Fitting a nanobody to a Bradyrhizobium toxin

How does a protein grip an oily surface with charges around it? This site on a Bradyrhizobium toxin mixes leucines, phenylalanines and an isoleucine with arginines and the polar backbone of a loop. A nanobody has to cover the hydrophobic parts without stranding polar groups away from water. Every structure and outcome here is a model's prediction, untested by experiment.

The target sequence is: MAEYRLSERTRADLIDIYDFTESRFGKYQAEAYYAGLVRSFGLLADFPLIGQQVDELAAGYRRFRFQSHLIFYTVQPDHVEIRAILHGAQDIRPQLFD

The starting nanobody is: QVQLVESGGGLVQAGGSLRLSCAVSGRTFSIIMVGWFRQAPGKEREFVAGILLEEGSTYVADSAKGRFTISRDNAKNSVYLQMDSLKPEDTALYYCAALDSDLGDGDDLAEAFLYWGQGTQVTVSS

The predicted pose of the binder on its target:
């Protein structure tokens, strides 16, 4: 059965993304972007290997792009774990995943 | 800008085999998966099998596991669905579809796929 789970960090990232998007573009755009992220989580649960391997950033991590953000996740025996959602323009270094 | 052309459908007796082909052409550099969906009369489209183009991992729906195999021929830009041990309930219109890195809108898995072929009919008689 295809399942995903959100880490505590990911939940915080989602709040930050929603708040930023709402403040800049309004509630409709924030809701649409959030729905798109959630659809992406479902896709990752269905096809866990679809994201690019990024072991150089953190062992076992994969990366999947949704618009301006990168979704970082790991494949577990019975689900995918969404680990972080980071803006694609930032300097993404291994220390972000400690 | 991506074109998908299916072939290989037909009429076959239960227990028989068919091989479907999907020729993939156009601007394919952003395509991350090619897959097969099927739709029986009065039912919604369902995912059958898919192959990730970069690393070659495959996914097969539970209803087809052990019977259907998806593969890719890079030289011919083609994706194949080998269907063995066919059953009457496999009767459907089979579609090749491509998943772009720019996902389609919608909540259903099929709606994530942006490009679709016209379909090829598979009919399995008892």
């Amino acid at each position: 059965m295809a399942e995903y789970r959100l880490s505590e960090r990911t939940r915080a990232d989602l709040i930050d993304i929603y708040d930023f998007t709402e403040s800049r573009f309004g509630k409709y755009q924030a809701e649409a972007y959030y729905a798109g992220l959630v659809r992406s989580f479902g896709l990752l649960a269905d096809f866990p290997l679809i994201g690019q391997q990024v072991d150089e950033l953190a062992a076992g991590y994969r990366r999947f792009r949704f618009q301006s953000h990168l979704i970082f996740y790991t494949v577990q025996p019975d689900h995918v774990e969404i680990r972080a959602i980071l803006h694609g323009a930032q300097d993404i270094r291994p220390q972000l995943f400690d | 800008q991506v074109q998908l052309v299916e072939s290989g459908g037909g009429l076959v007796q239960a227990g028989g085999s068919l091989r479907l082909s999907c020729a993939v052409s156009g601007r394919t550099f952003s395509i991350i998966m090619v897959g097969w969906f099927r739709q029986a009369p009065g039912k919604e489209r369902e995912f059958v099998a898919g192959i990730l183009l970069e690393e070659g991992s495959t996914y097969v729906a539970d209803s087809a596991k052990g019977r259907f195999t998806i593969s890719r021929d890079n030289a011919k830009n083609s994706v194949y669905l080998q269907m063995d041990s066919l059953k009457p309930e496999d009767t459907a219109l089979y579609y090749c579809a491509a998943l772009d890195s720019d996902l389609g809108d919608g909540d259903d898995l099929a709606e994530a796929f942006l490009y679709w072929g016209q379909g090829t009919q598979v009919t399995v008689s008892s």

Numbering is sequential along each chain, with no antibody scheme. Each variant is made from and compared with the parent, the best design so far. Swapped residues always belong to the nanobody, and the residues they contact belong to the target.

Q: What do Tyr59Leu and Leu99Phe do?

A: Tyr59, in CDR2, rests against the target's Phe47 and Pro48 and hydrogen-bonds to the Leu49 backbone, while Leu99, in CDR3, touches Leu43. Predicted affinity falls sharply, and the model cannot place the variant reliably. Leucine cannot make tyrosine's side-chain hydrogen bond, though the bulkier Phe99 may share the blame.

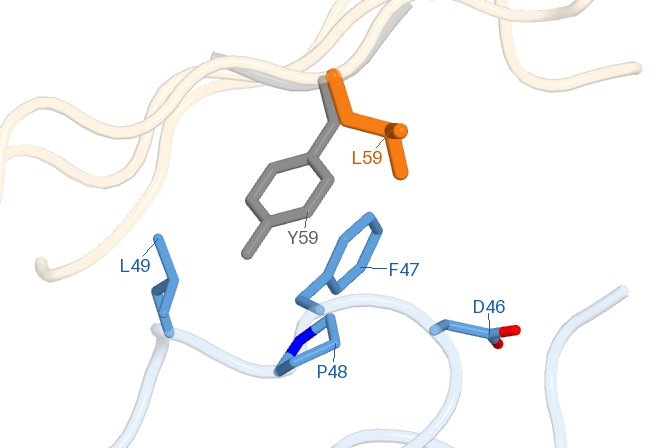
Tyr59Leu overlaid on the parent's pose near target Phe47, Pro48 and Leu49, with the old side chain gray, the new one orange and target residues blue. In every panel, a dashed line is a polar contact in that particular model; the text goes by what most predictions agree on, which may be fewer bonds.

Q: How about Gly106Arg with Leu109Phe?

A: In CDR3, the Gly106 backbone hydrogen-bonds to the target's Arg39, and Leu109 lies against its Phe47. The pair is predicted to be very harmful. No dependable pose emerges, perhaps because the new arginine sits near another positive charge.

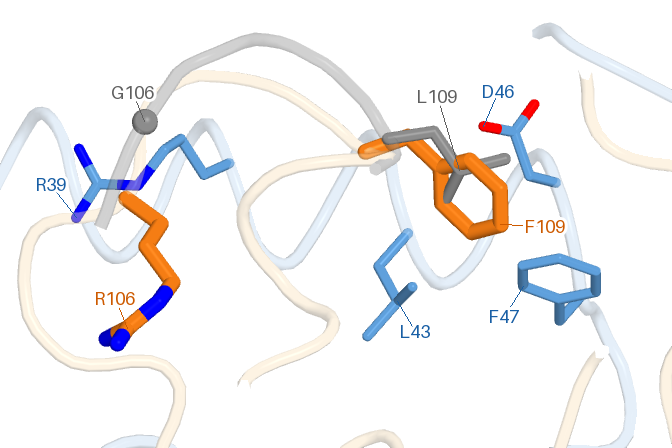
Gly106Arg and Leu109Phe with target Arg39, Leu43 and Phe47.

Q: What happens with Glu55Met and Leu103Trp?

A: Glu55, in CDR2, forms a salt bridge with the target's Arg62, and Leu103, in CDR3, contacts Leu43 and Phe64. Computed binding goes down. Met55 only grazes Gln53, while Trp103 spreads across Arg39, Ser40, Leu43, Phe64 and Phe66. Touching more surface evidently does not guarantee a better fit.

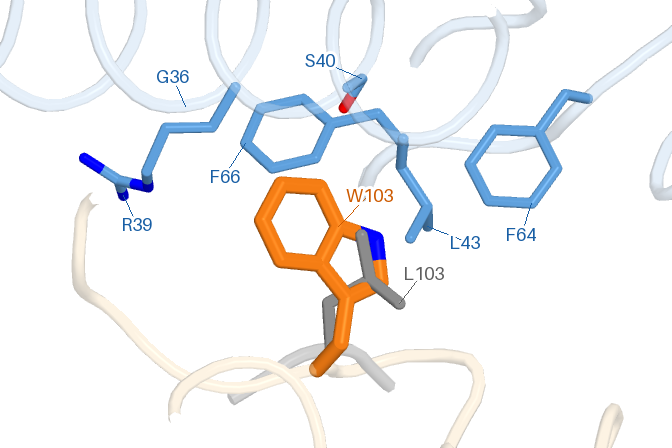
Leu103Trp with target Arg39, Ser40, Leu43, Phe64 and Phe66.

Q: How does CDR2 respond to Leu52Tyr, Ser57Asn and Tyr59Phe?

A: Leu52 nestles against the target's Leu49 and Ile50, Ser57 brushes Leu49, and Tyr59 bonds to that residue's backbone. The variant comes out far behind in the prediction, without a trustworthy pose. Crowding at 52 and the missing hydroxyl at 59 are both plausible causes.

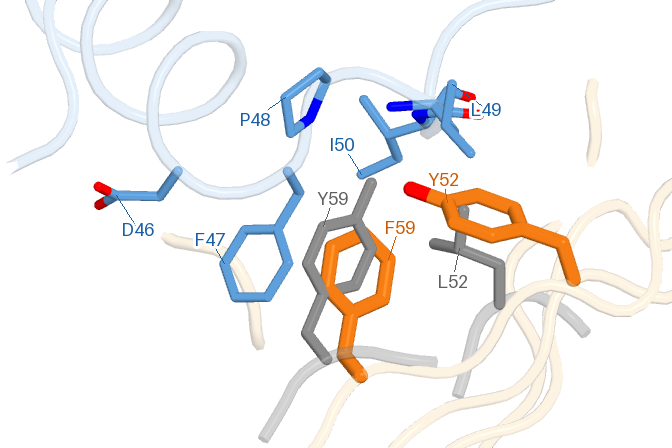
Tyr59Phe and Leu52Tyr beside the target stretch from Asp46 to Ile50.

Q: And Tyr59Asp with Gly104Phe?

A: Tyr59 covers the target's Phe47 and Pro48, and Gly104, in CDR3, skims Arg39. The modelled interface deteriorates severely, leaving the placement uncertain. Aspartate probably suits this oily spot poorly, especially near the target's Asp46, and losing a glycine may also strain CDR3.

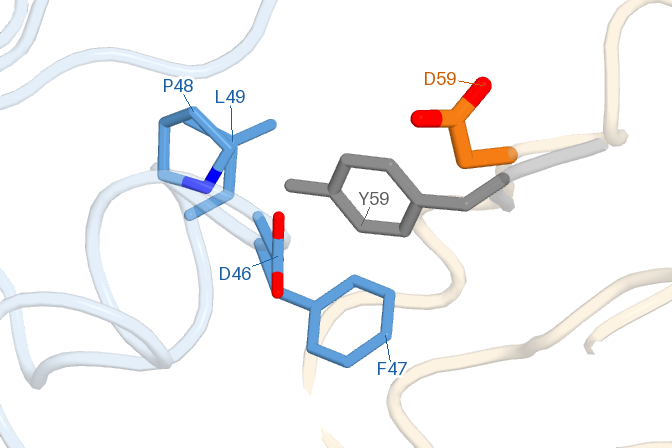
Tyr59Asp overlaid on the parent's pose, with target Asp46, Phe47, Pro48 and Leu49.

Q: What comes of Glu55Arg and Gly106Pro?

A: Glu55 pairs with the target's Arg62, and the Gly106 backbone with Arg39. Predicted affinity drops steeply, and the model settles on no clear arrangement. The first swap likely turns attraction into repulsion, while proline restricts the backbone and may distort CDR3.

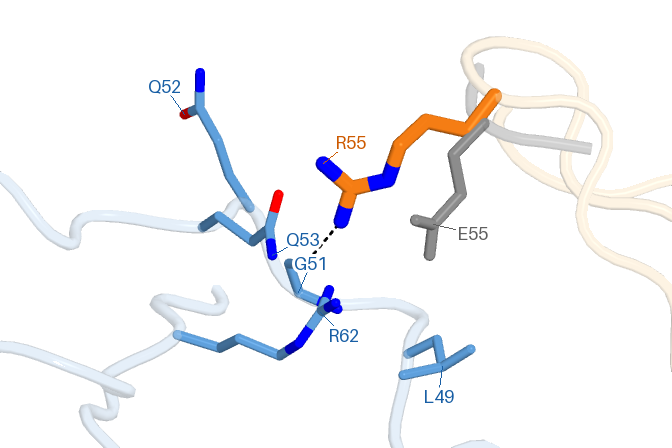
Glu55Arg with target Gln52, Gln53 and Arg62.

Q: Where do Ile32His, Leu103Phe and Leu109Phe lead?

A: Ile32, in CDR1, touches the target's Ile50, Leu103 meets Leu43 and Phe64, and Leu109 meets Phe47. Computed binding goes far down. Yet His32 adds Phe64 and Arg65, hydrogen-bonding to the latter's backbone, Phe103 adds Arg39, Ser40 and Phe66, and Phe109 adds Leu43. The nanobody's Ser101 also reaches Arg65 and Gln67, but its Asp105 loses a salt bridge to Arg39. The rings may shift CDR3 at that bridge's expense.

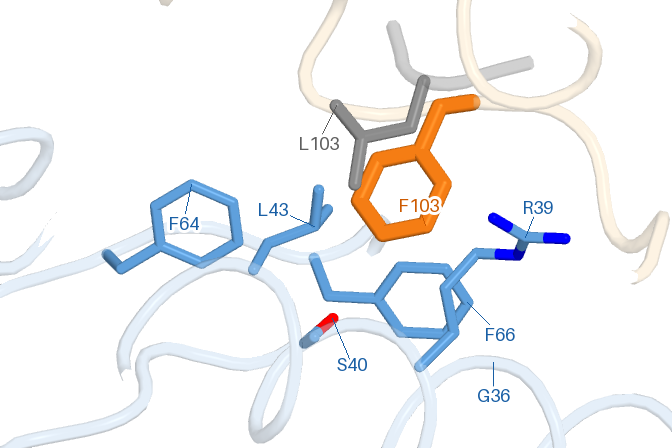
Leu103Phe with target Arg39, Ser40, Leu43, Phe64 and Phe66.

Q: What is the effect of Ile32Thr, Ser57Lys and Tyr59Leu?

A: Ile32, Ser57 and Tyr59 all meet the target loop that runs from Phe47 to Ile50. The combination is predicted to be highly harmful and yields no reliable complex. Threonine offers less hydrophobic surface and Tyr59 is gone again, so the hold on this loop may weaken from both sides.

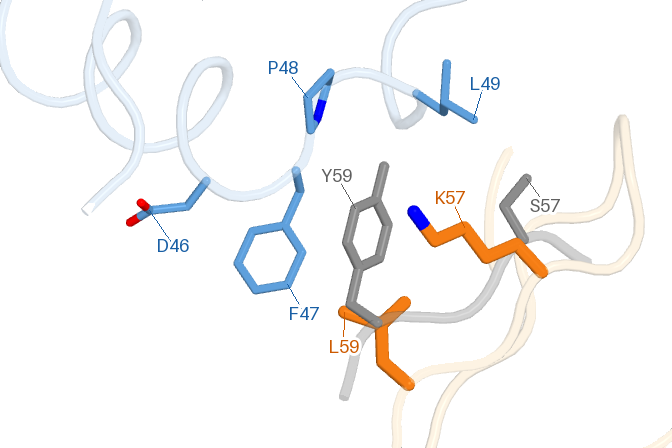
Tyr59Leu and Ser57Lys with target Phe47, Pro48 and Leu49.

Q: How do Met33Ile, Leu52Ile and Glu55Phe fare?

A: Met33, in CDR1, contacts the target's Phe47, Leu52 contacts Leu49 and Ile50, and Glu55 pairs with Arg62. The modelled interface deteriorates. Ile33 adds Ile50, Ile52 loses Leu49, and Phe55 leans on Gly51 and Gln52. Elsewhere, the nanobody's Leu109 gains Asp46 and its Leu103 leaves Phe64. The altered shapes may seat the binder less snugly.

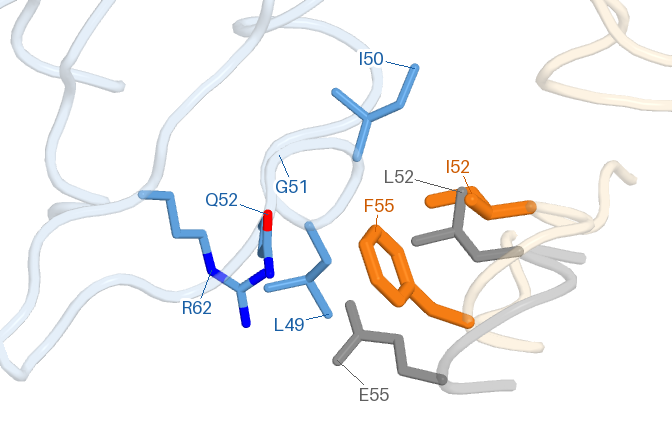
Glu55Phe and Leu52Ile with target Leu49, Ile50, Gly51, Gln52 and Arg62.

Q: What about Leu103Ile with Gly106His?

A: Leu103 sits against the target's Leu43 and Phe64, and Gly106 bonds to Arg39. This variant comes out behind in the prediction. Ile103 keeps both partners, while His106 keeps the backbone bond and rests against Arg39. The nanobody's Asp107 gains a salt bridge to Arg39, but its Leu99 lets go of Leu43, possibly the costlier change.

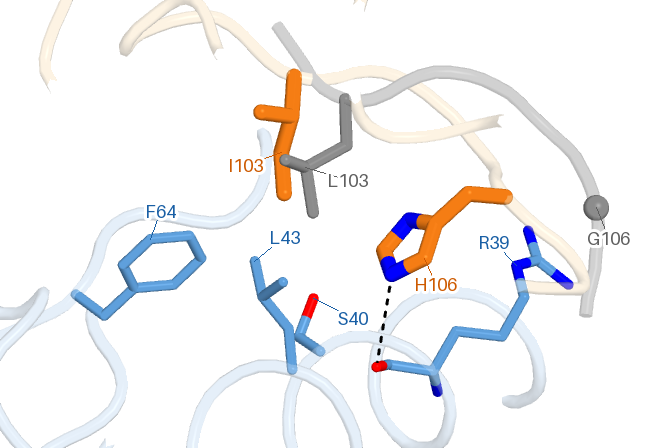
Leu103Ile and Gly106His with target Arg39, Leu43 and Phe64.

Q: What follows from Ser57Val and Tyr59Leu?

A: Ser57 lightly touches the target's Leu49, whose backbone bonds to Tyr59. Predicted affinity plunges, and the pose is unresolved. Tyr59Leu has now fared badly with different companions, which casts suspicion on it without isolating it.

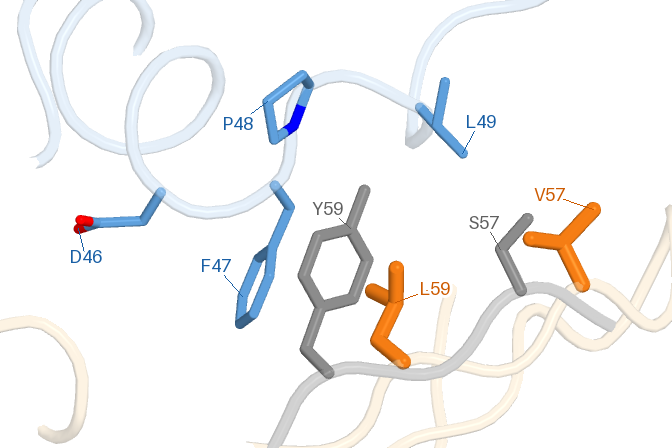
Tyr59Leu and Ser57Val with target Phe47, Pro48 and Leu49.

Q: What do Glu54Arg and Ser101Glu bring?

A: Neither Glu54, in CDR2, nor Ser101, in CDR3, has a stable contact with the target. Computed binding goes up, and this variant becomes the parent. Glu101 forms a salt bridge with the target's Arg65, the nanobody's Ile32 gains Phe64, and Arg54 has no steady partner in this model. The new charge pair is a likely contributor, though the swaps are not tested separately.

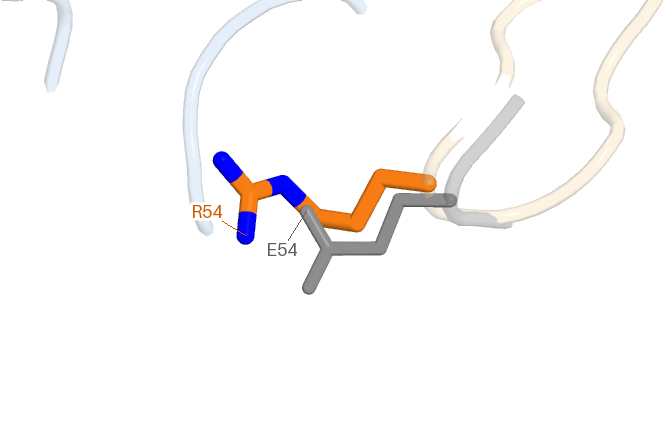
Glu54Arg, with no target residue near enough to be drawn.

Q: How does this parent take Leu103Ile and Ala112Leu?

A: Leu103 contacts the target's Leu43 and Phe64, while Ala112, also in CDR3, holds nothing steadily. The modelled interface improves, and both swaps carry forward. Ile103 only brushes Ser40, Leu43 and Phe64, but Leu112 settles against Arg39 and Leu43. Since Leu103Ile also appeared in a losing variant, the longer hydrophobic reach at 112 seems the likelier source of the gain.

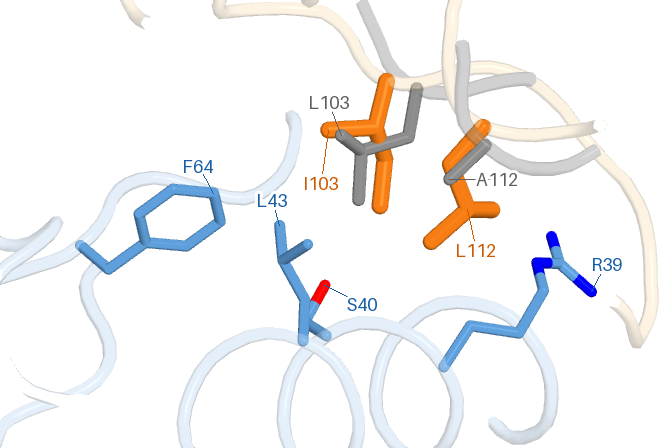
Leu103Ile and Ala112Leu with target Arg39, Ser40, Leu43 and Phe64.

Q: What happens with Ile32Phe and Leu52Asn?

A: Ile32 lies against the target's Ile50 and Phe64, and Leu52 against Leu49 and Ile50. The variant lands far behind in the prediction, with no credible pose. A ring may crowd Ile50 from one side while a polar amide covers it poorly from the other.

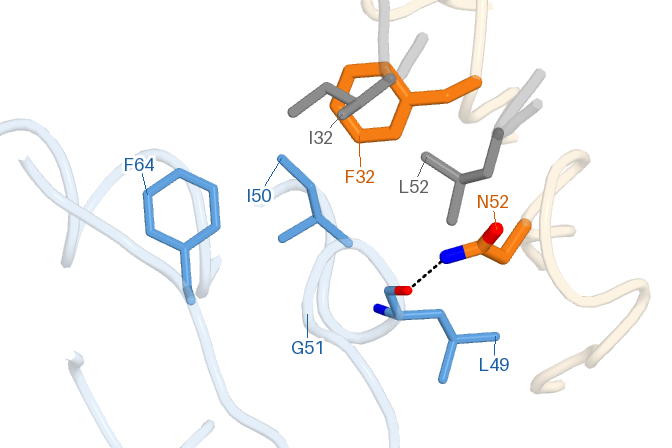
Leu52Asn and Ile32Phe with target Leu49, Ile50 and Phe64.

Q: And Glu55Leu with Tyr59Gly?

A: Glu55 pairs with the target's Arg62, and Tyr59 engages Phe47, Pro48 and Leu49. Computed binding goes down drastically, and the model finds no firm placement. Glycine removes both ring and hydroxyl, probably leaving a gap, and Leu55 cannot pair with a charge.

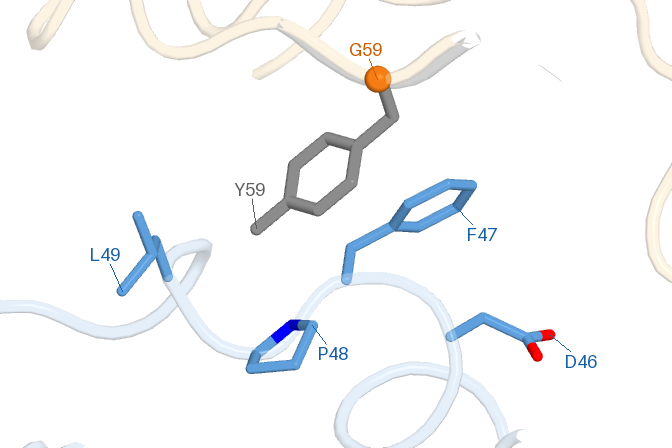
Tyr59Gly overlaid on the parent's pose, with target Phe47, Pro48 and Leu49.

Q: How do Tyr59Phe and Ile103Phe turn out?

A: Tyr59 hydrogen-bonds to the target's Leu49 backbone, and Ile103 grazes Ser40, Leu43 and Phe64. Predicted affinity falls. Phe59 touches Phe47 and Leu49 but loses Pro48 and the hydrogen bond, while Phe103 presses on Ser40, Leu43, Phe64 and Phe66. Also lost are links the parent has from its Leu52 to Leu49, its Arg54 to the Gly51 backbone, and its Asp102 to Arg65. The hydroxyl may help position CDR2, though Phe103 could also be at fault.

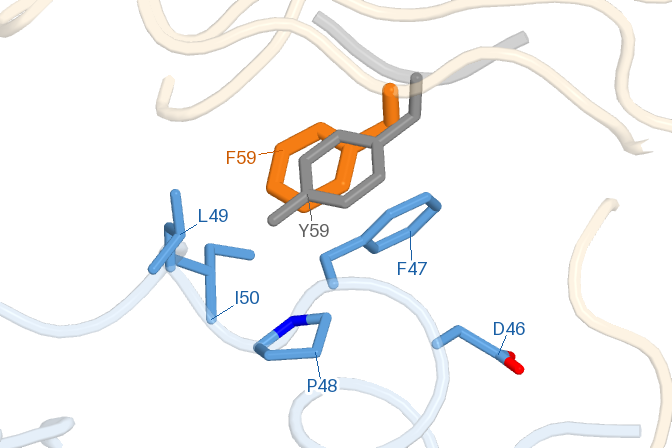
Tyr59Phe beside the target stretch from Asp46 to Ile50.

Q: What do Asp105Gly and Leu109Ile change?

A: Asp105 forms a salt bridge with the target's Arg39, and Leu109 touches Phe47. Together the swaps are predicted to be harmful. Gly105 hardly reaches Arg39, while Ile109 keeps Phe47. The nanobody's Ile103 gains contact with Ser40 and Phe66, but its Arg54 leaves Ile50, Gly51 and Gln52. The missing charge pair is a reasonable suspect.

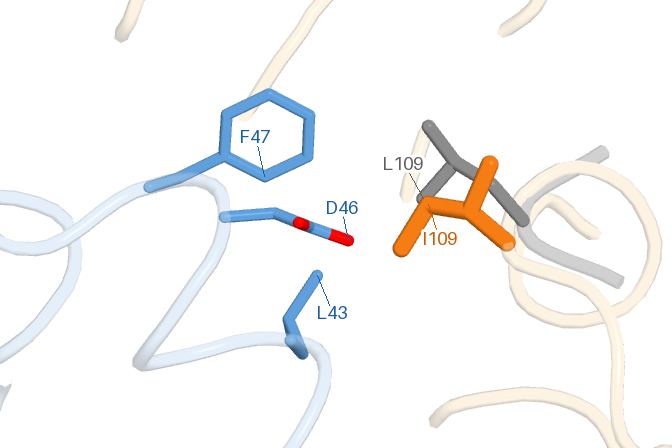
Leu109Ile with target Leu43, Asp46 and Phe47.

Q: Where do Met33Trp, Arg54His and Ser57Ala lead?

A: Met33 touches the target's Phe47, and Ser57 skims Leu49. Arg54, though close to the like-charged Arg62, hydrogen-bonds to the backbone of Ile50 and Gly51 and rests on Gln52. The modelled interface deteriorates badly, with no dependable pose. Tryptophan may be too large here, and histidine too short for those bonds.

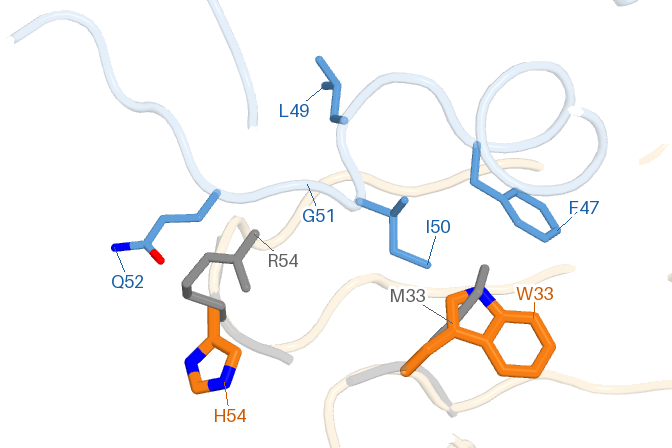
Arg54His and Met33Trp overlaid on the parent's pose, with target Phe47, Ile50, Gly51 and Gln52.

Q: What comes of Ser30Gly, Ile32Leu and Glu55Asp?

A: Ser30, in CDR1, has no lasting target contact, Ile32 meets Ile50 and Phe64, and Glu55 pairs with Arg62. Predicted affinity rises, making this the new parent. Leu32 keeps the same partners, and neither Gly30 nor Asp55 holds the target steadily. The contacts do not explain the gain, but they suggest the Arg62 salt bridge is dispensable.

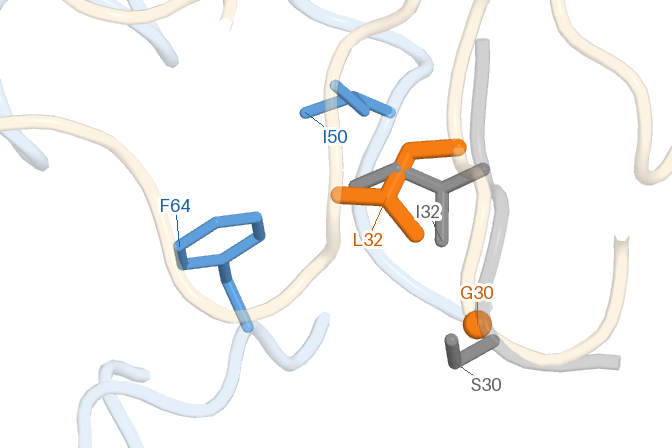
Ile32Leu and Ser30Gly with target Ile50 and Phe64.

That variant is the best overall, far ahead of the start in the prediction and with a confidently modelled interface. It carries Ser30Gly, Ile32Leu, Glu54Arg, Glu55Asp, Ser101Glu, Leu103Ile and Ala112Leu.

Its sequence is: QVQLVESGGGLVQAGGSLRLSCAVSGRTFGILMVGWFRQAPGKEREFVAGILLRDGSTYVADSAKGRFTISRDNAKNSVYLQMDSLKPEDTALYYCAALDEDIGDGDDLAELFLYWGQGTQVTVSS

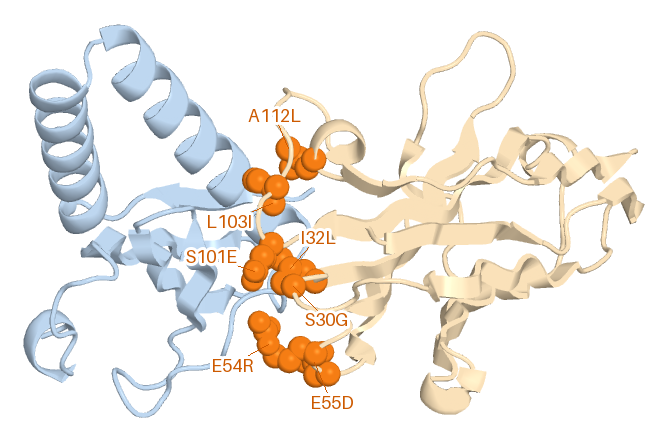
The whole final complex, with the target pale blue, the nanobody pale orange and side chains that differ from the start as orange spheres.

So what does this target want? The predictions favor medium-sized hydrophobic side chains over its oily surface. The nanobody's Leu32 and Leu52 flank target Ile50, its Leu99 and Leu112 cover Leu43, and its Met33, Leu109 and framework Phe47 gather around the target's Phe47. They also favor tyrosine at binder position 59, offering a ring to Phe47 and Pro48 and a hydrogen bond to the Leu49 backbone. Every variant replacing it falls behind, although none replaces it alone.

Around this core, the predictions favor acids at binder positions 101 and 102 for target Arg65, an acid at 105 for Arg39, and arginine at 54 to reach the Ile50 backbone. They argue against aromatic rings at binder positions 32, 33, 52, 103 and 109, against replacing the CDR3 glycines at 104 and 106, and against hydrophobic or positive residues at 55. Because the swaps come in groups, each preference remains an inference.